Target, an RNase A-like domain-containing protein from Bacillus: VPGGGLGAHEARGGHLLERHVGKTDEELLQRLESDTRITGASTFTDRATAENIANNVLNNPRNQELIQNWLNNSRNNRPLALPYSGNEIIGRGIQRGSTTIEEMTNAKIILKKDANGKFILTGYPN

Starting antibody Fv: VH: QVQLKESGPGLVAPSQSLSITCTVSGFSLSKVIINWVRQPPEKGLEWLGMIYPRGETLYNSALKSRLSITKDNSKSQVFLKMNSLQTDDTARYYCAMHLSWEPIKYWGQGTLVTVSA VL: NIMMTQSPSSLAVSAGEKVTMSCKSSQSLLDDELEINVLAWYQQKPGQSPKLLIYWASDRASGVPDRFTGSGSGTDFTLTINSVQTEDLAVYYCHQDRSGRTFGGGTKLEIK

Here is the predicted structure of the unmutated complex.
């Protein structure tokens, strides 16, 4: 992953590893109960999977163009969400109102920018 | 283009029930959150409740015992029912929608409901 | 339940003047997943439905003029209209969805 892996991004203030890797079903349900704004809660299968997805997203040439445009736009300080689409299971989640855990092949990686550039703020399967 | 349209009874007698239908076009109802908001004449906005994409609901705690929100995804319709109406329930009733993490963005025109003997 | 308090309840200004109005919440509106304040401002002109002006405390919605500026964080938020126009006659509502949903009582803006 550009920027020294997910651990380096988390040291800058990210929380992908803490919140969205290896979570139990009980932790996912608790997240849904505590946050009425979300429609689902999800987790990457493991850290290796999360590292691979983040690396894929950040090295995608179209995403690199989006990132550069976002960095160059000093008026835009919103988080930048970058999609991942794939065919293999990379995580699982539960949707609000569902009784079943769903296997997931897609994800989002969300960037934040600061005075030192950009870092991965969070990410999750979906 | 996204549009929401409320259809309600207009005039309702006290102690009766209110039923309002919100018809949504331009977006799949299975992917959005629908809110109900009311506004008494010359007063502010009061949130009533919402329904999640898969049908779970959340209500204003002060009104929860009188409210029911349901939907029919195949008809793109969301329904508000409010029981035991009183004259202070006279208001314009709006449906409004948003996606996860986003603010309420799209509003209907609202429908006026008058509760009068 | 998060209470939202707006002040003043009403004000009147001349076109071209700067207007500032306050919104305060009883609890922090900061979401720590996305690090955004889950606070929006709505404009309601006479006879119209509410219109989104500002979301996440400071981001202008599409088509909203630059004279509208949102600021603040945590529990204290401000909407500023720099050089008010006659079409800005409206009631302005803040709204939180950090926990449940609550509108403020509104600030009525009149143009002299």
């Amino acid at each position: 992953v550009p920027g020294g892996g997910l651990g380096a991004h988390e040291a800058r203030g990210g929380h992908l590893l803490e919140r969205h890797v290896g979570k139990t079903d009980e932790e996912l349900l608790q997240r849904l109960e505590s946050d009425t704004r979300i429609t689902g809660a999800s987790t990457f299968t493991d850290r290796a999977t999360a590292e691979n997805i983040a690396n894929n997203v950040l090295n995608n040439p179209r995403n690199q163009e989006l990132i550069q445009n976002w960095l160059n736009n000093s008026r835009n300080n919103r988080p930048l969400a970058l999609p991942y689409s794939g065919n293999e299971i990379i995580g699982r989640g539960i949707q609000r109102g569902s009784t079943t855990i769903e296997e997931m092949t897609n994800a989002k990686i969300i960037l934040k920018k600061d005075a030192n550039g950009k870092f991965i703020l969070t990410g999750y399967p979906n | 283009q996204v549009q929401l349209k409320e259809s309600g009874p207009g005039l309702v007698a006290p102690s009766q029930s209110l039923s309002i239908t919100c018809t949504v076009s331009g977006f799949s109802l299975s992917k959005v959150i629908i809110n109900w908001v009311r506004q008494p004449p010359e007063k502010g906005l009061e949130w009533l409740g919402m329904i999640y994409p898969r049908g779970e609901t959340l209500y204003n705690s002060a009104l929860k015992s009188r409210l029911s929100i349901t939907k029919d995804n195949s008809k793109s319709q969301v329904f508000l029912k409010m029981n035991s109406l009183q004259t202070d329930d006279t208001a314009r009733y709006y449906c409004a929608m948003h996606l996860s993490w986003e603010p309420i963005k799209y509003w209907g025109q609202g429908t006026l409901v008058t509760v009068s003997a | 339940n998060i209470m939202m308090t707006q002040s003043p309840s009403s004000l009147a200004v001349s076109a071209g003047e700067k207007v500032t109005m306050s919104c305060k919440s009883s609890q922090s509106l900061l979401d720590d997943e996305l690090e955004i304040n889950v606070l929006a401002w709505y404009q309601q002109k006479p006879g119209q439905s509410p219109k989104l002006l500002i979301y996440w405390a400071s981001d202008r919605a599409s088509g909203v003029p630059d004279r509208f500026t949102g600021s603040g964080s945590g529990t204290d938020f401000t909407l500023t209209i720099n050089s008010v126009q006659t079409e800005d006659l409206a009631v302005y509502y803040c709204h939180q969805d950090r926990s449940g949903r609550t509108f403020g009582g509104g600030t009525k803006l009149e143009i002299k």

H: and L: mark the antibody's heavy and light chains, each numbered sequentially, and unprefixed residues are the target's. Every structure and outcome here is computed, not measured.

The site is mostly loops and rich in arginine. The heavy chain meets T36–T39 and Q95–G97, while the light chain faces R19, R31, R37, R78 and a strand surface bearing I110, K112, L121 and T122. Each design is compared with its parent, the best sequence so far. Replacements come in pairs, so individual effects can only be inferred.

## Design 1

L:D32R with L:V38D gives a large predicted loss. In the parent, L:D32 forms a salt bridge with R19 and L:V38 rests against R37. The new complex cannot be placed reliably, but turning an acid beside R19 into another arginine plausibly introduces repulsion.

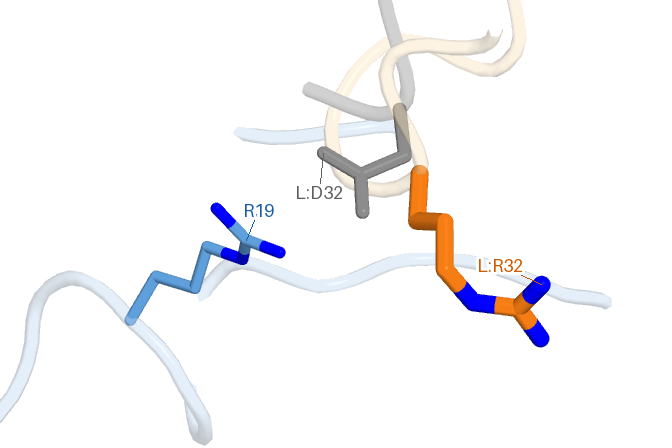
L:D32R near R19, with the old side chain gray, the new one orange and target residues blue. These views use one predicted model apiece and draw its polar contacts as dashes; the discussion ignores those that don't recur across predictions.

## Design 2

H:R54N with L:L34Y underperforms badly in silico. H:R54 gives up Q95 and a salt bridge to target E102 for an asparagine hydrogen bond to the R96 backbone. The tyrosine retains I110 and bonds to Y124. These additions apparently cannot offset losses nearby, where H:E56 releases R96 and G97, and L:E33 loses its bond to H15.

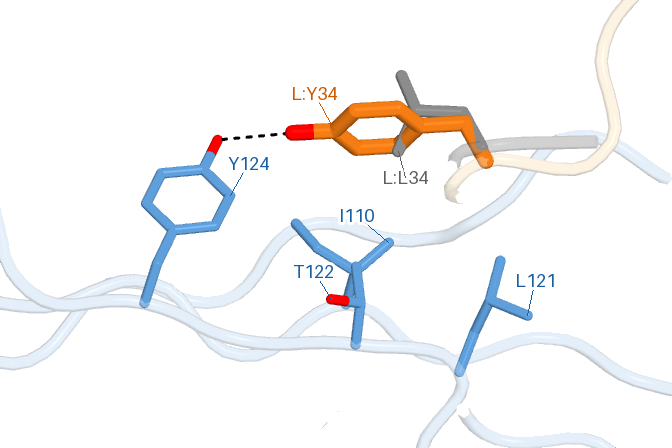
L:L34Y among I110, L121, T122 and Y124.

## Design 3

H:W101K with L:D59F yields a predicted gain and becomes the parent. Tryptophan lay against R37 and I38. Lysine keeps I38 and forms a backbone-to-backbone hydrogen bond with R37, despite approaching the positive R31. Phenylalanine extends the aspartate's R78 contact to N77, offering a broad face suited to flat amide and guanidinium groups. L:R101 also gains hydrogen bonds to T36. Either replacement could be responsible.

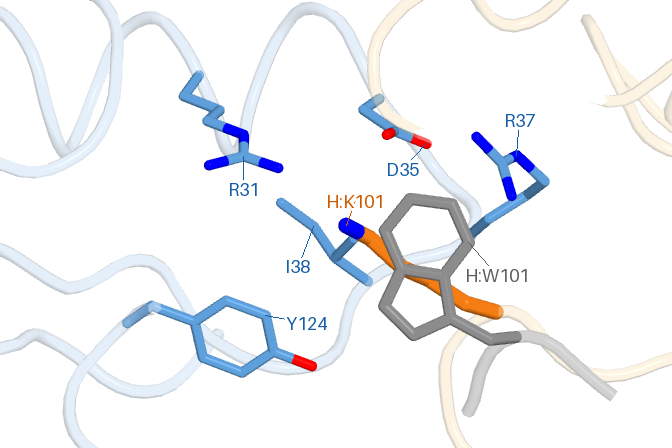
H:W101K with R31, R37 and I38.

## Design 4

H:K101M with L:R101V is neutral by the score, so the parent stays. Methionine removes the charge near R31, preserves the backbone bond and packs against R37 and I38. Valine abandons the arginine's bonds to T36, but L:G100 bonds there instead and H:E102 pairs with R78, perhaps compensating.

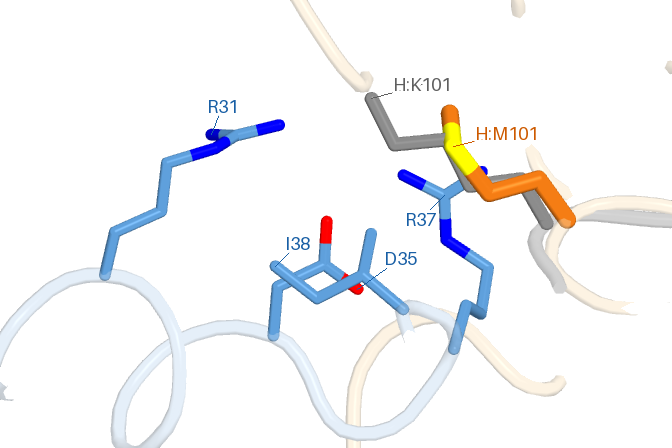
H:K101M beside R31, R37 and I38.

## Design 5

H:L58I with H:H98Q leaves the prediction essentially unchanged. Isoleucine covers T36 as the similarly sized leucine does, and neither residue at H:98 maintains contact with the target. The H:E102 salt bridge to R78 reappears without evident benefit.

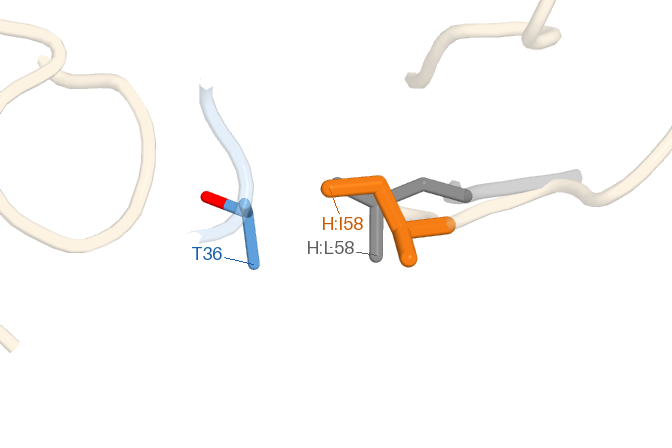
H:L58I next to T36.

## Design 6

H:L58D with L:L34Y is computed to be unfavorable. The short, charged aspartate loses leucine's T36 contact, and the tyrosine sits against T122, where the starting leucine touched I110. L:R98 also approaches the like-charged R37. Uncovering T36 is one possible cost.

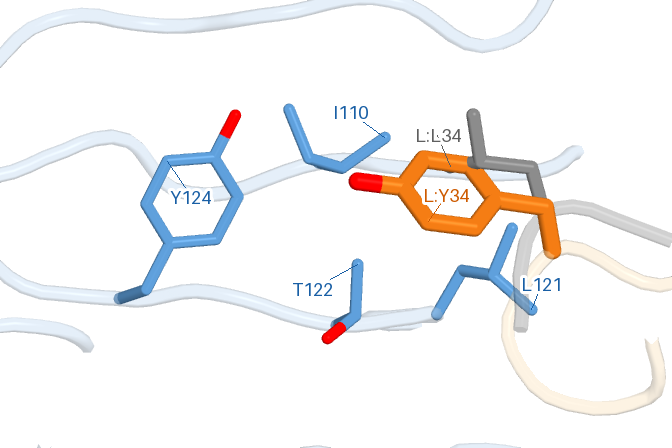
L:L34Y with I110, L121, T122 and Y124.

## Design 7

H:R54L with L:E35Q outperforms the parent in silico and takes its place. Leucine surrenders the salt bridge to target E102 but packs against both Q95 and S98. Glutamine exchanges the K112 salt bridge for a hydrogen bond, adds packing on that lysine and retains L121. Close fit may matter more here than charge pairing, since exposed salt bridges compete with water.

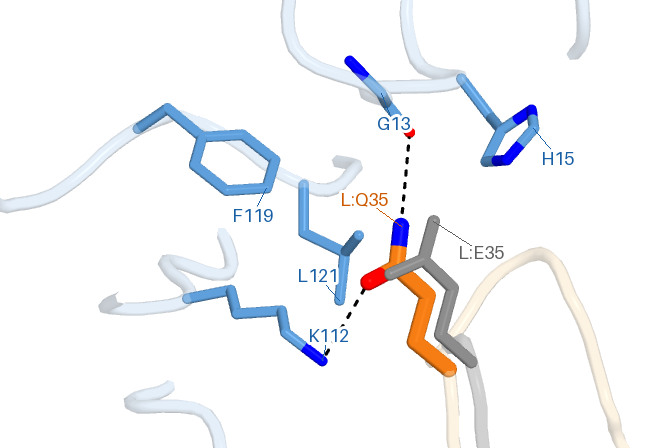
L:E35Q near H15, K112 and L121.

## Design 8

L:A61N with L:S99R makes no appreciable difference to the score. Neither position engages the target steadily before or after, which probably explains the indifference. Design 7 remains the parent.

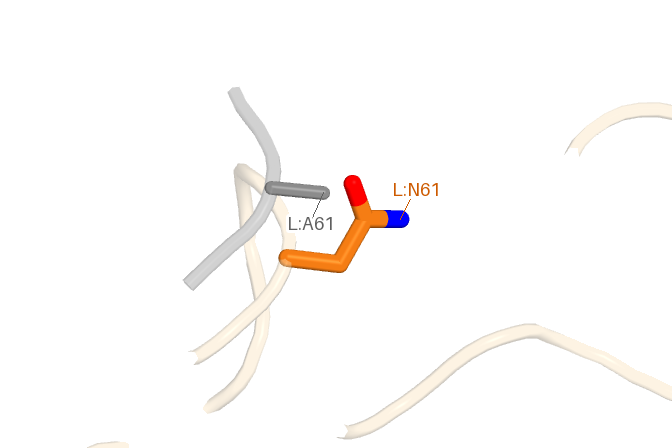
L:A61N, with no target residue close enough to draw.

## Design 9

L:F59Y with L:R101Y is inferior by the score. L:Y59 preserves the ring's packing on N77 and R78 and adds a bond to the N77 backbone. L:Y101 only grazes T36, forfeiting the arginine's hydrogen bonds. Design 4 tolerates that forfeit, however, so it is an incomplete explanation.

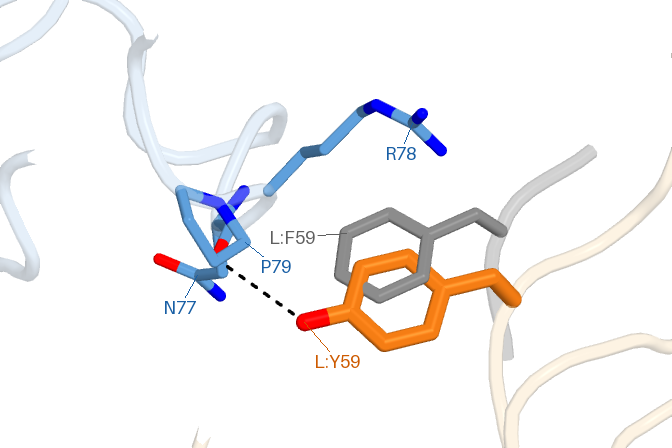
L:F59Y alongside N77, R78 and P79.

## Design 10

H:K105T with L:S99R comes out level with the parent in silico. Old and new side chains alike lack lasting target contacts, and added packing of L:Y55 on R78 brings no clear advantage. Neither replacement is kept.

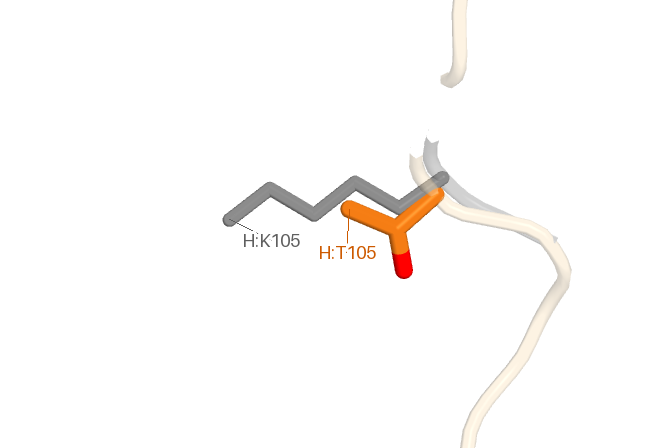
H:K105T, with no target residue within drawing range.

## Design 11

H:L58F with L:F59E is predicted to destabilize the complex strongly. H:F58 reaches beyond T36 to R96, while glutamate trades the N77 contact for a salt bridge with R78. Meanwhile H:Y52 loses its packing on T36, L:R101 its bond to that backbone, and L:Y55 its bond to R78. The bulkier H:58 may disturb its neighbors, and charge may substitute poorly for the ring at L:59.

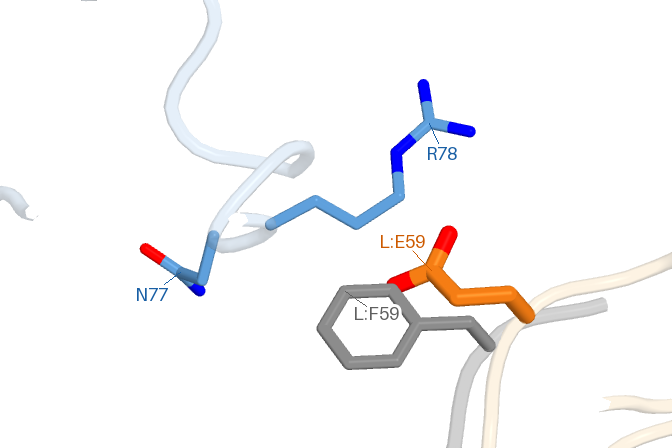
L:F59E facing N77 and R78.

## Design 12

H:L58P with L:D31S produces a large predicted loss. Proline drops the T36 contact and may distort CDR-H2, since H:Y52 stops packing on T36 and H:E56 loses its R96 salt bridge. Serine offers R37 only a hydrogen bond, where aspartate supplied packing and an opposite charge.

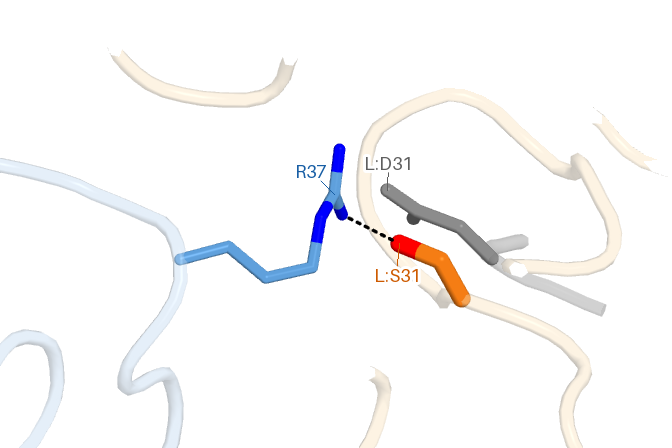
L:D31S beside R37.

## Design 13

H:P53A with L:F59W is markedly inferior by the score. Alanine loses proline's contact with T39 and probably loosens the loop. Tryptophan touches N77 and R78 just as phenylalanine does, while L:D31 nears the like-charged D35. The contacts point toward H:53, though the larger ring cannot be excluded.

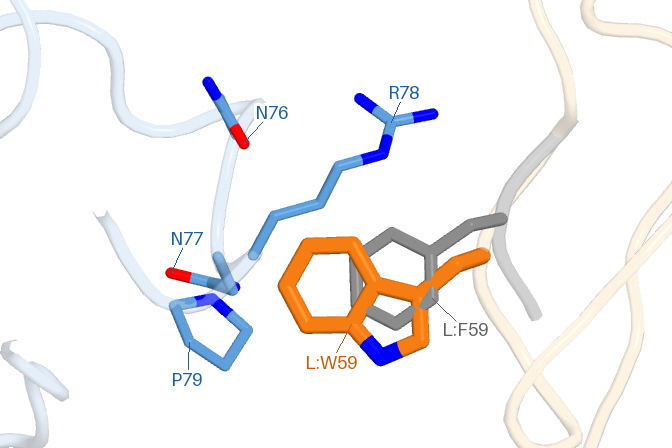
L:F59W with N76, N77, R78 and P79.

## Design 14

L:L34P with L:D97T underperforms in silico. Leucine brushes P79, I110, L121 and T122, whereas proline holds none of them. Threonine packs on R37, which aspartate only skimmed. Proline may reshape CDR-L1, as L:D32 loses its bond to H15 and L:E33 its links to H20 and R31.

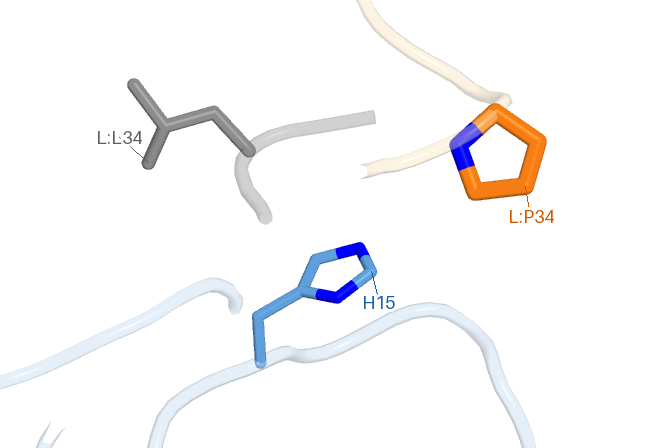
L:L34P near H15, with the old binder superposed on the new pose.

## Design 15

H:M50D with L:Y55R is predicted to destabilize the complex. Aspartate loses methionine's faint touch on T36, and H:Y52 stops packing there. At framework position L:55, a hydrogen bond to R78 gives way to a confrontation between positive charges, which may also explain why L:W56 leaves R78.

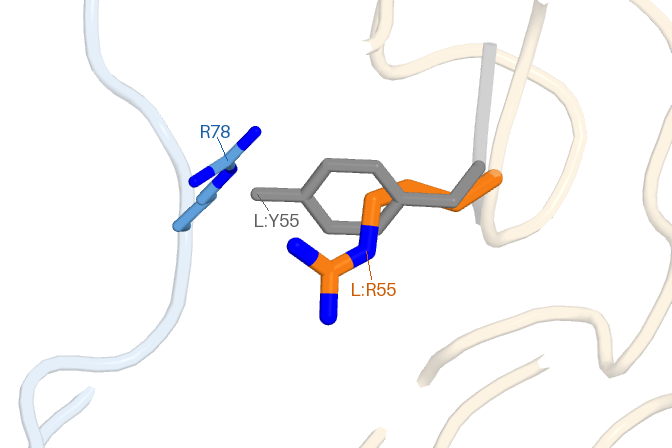
L:Y55R opposite R78.

## Design 16

H:I33A with L:Y55V is computed to be highly unfavorable. Alanine loses isoleucine's packing on T39, and valine scarcely reaches R78, with no hydroxyl to bond to it. L:R101 also releases T36. The shorter side chains probably leave both patches poorly supported.

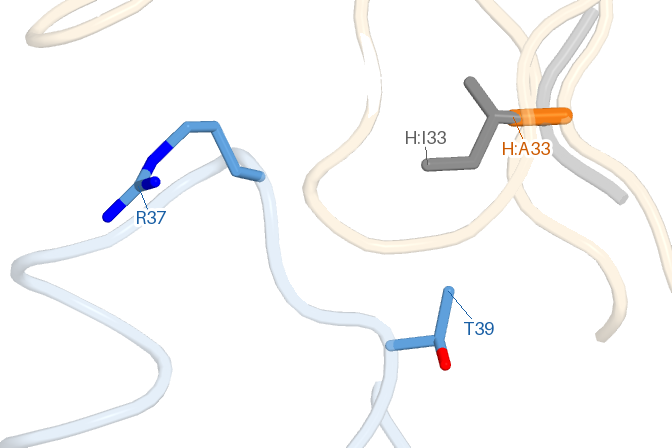
H:I33A near R37 and T39.

## Design 17

H:K101E with L:L34F scores about even with the parent and is not kept. Glutamate removes the like charge near R31, retains I38 and the R37 backbone bond, and adds contact with R37. Phenylalanine settles on T122, where leucine made only glancing contact. With lysine, methionine and glutamate all tolerated at H:101, their shared backbone bond seems more important than charge.

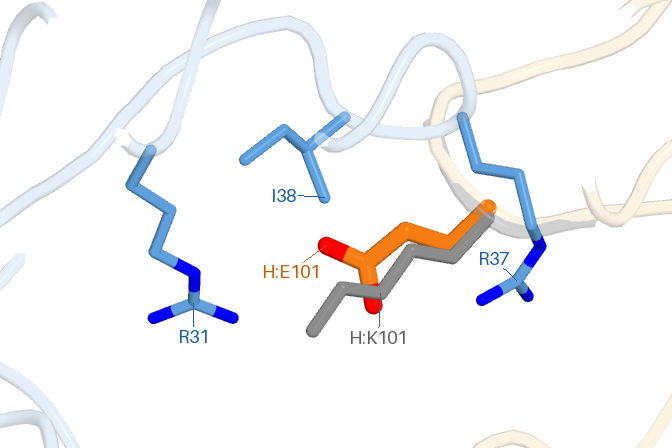
H:K101E with R31, R37 and I38.

## What the target wants

The best sequence is design 7, carrying H:R54L, H:W101K, L:E35Q and L:D59F. It has a confidently modelled interface and a large predicted gain over the start.

Final sequence: VH: QVQLKESGPGLVAPSQSLSITCTVSGFSLSKVIINWVRQPPEKGLEWLGMIYPLGETLYNSALKSRLSITKDNSKSQVFLKMNSLQTDDTARYYCAMHLSKEPIKYWGQGTLVTVSA VL: NIMMTQSPSSLAVSAGEKVTMSCKSSQSLLDDELQINVLAWYQQKPGQSPKLLIYWASFRASGVPDRFTGSGSGTDFTLTINSVQTEDLAVYYCHQDRSGRTFGGGTKLEIK

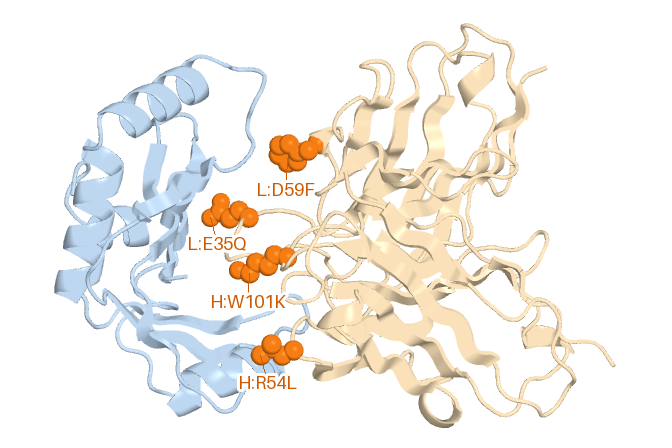
The final complex, with the target pale blue, the binder pale orange and side chains differing from the start as orange spheres.

With the caveat that no replacement is tested alone, the predictions favor close packing around T36–T39. H:I33 and H:P53 cover T39, while H:Y52 and a medium aliphatic residue at H:58 cover T36. H:101 suits a long, flexible side chain of any charge that touches I38 while its backbone bonds to R37.

They also favor acids facing the target's arginines at L:D31 (R37), L:D32 (R19), L:E33 (R19 and R31) and H:E56 (R96). Charge pairing is not preferred everywhere. R78 is best served by the aromatics L:Y55, L:W56 and L:F59, and the best design has leucine at H:54 against Q95 and S98, and glutamine at L:35 against K112 and L121.

The changes to avoid, by these predictions, are arginine facing R19 or R78, alanine in place of the side chains covering T39, proline at H:58 or L:34, tyrosine at L:34, an acid or aromatic at H:58, and departures from phenylalanine at L:59.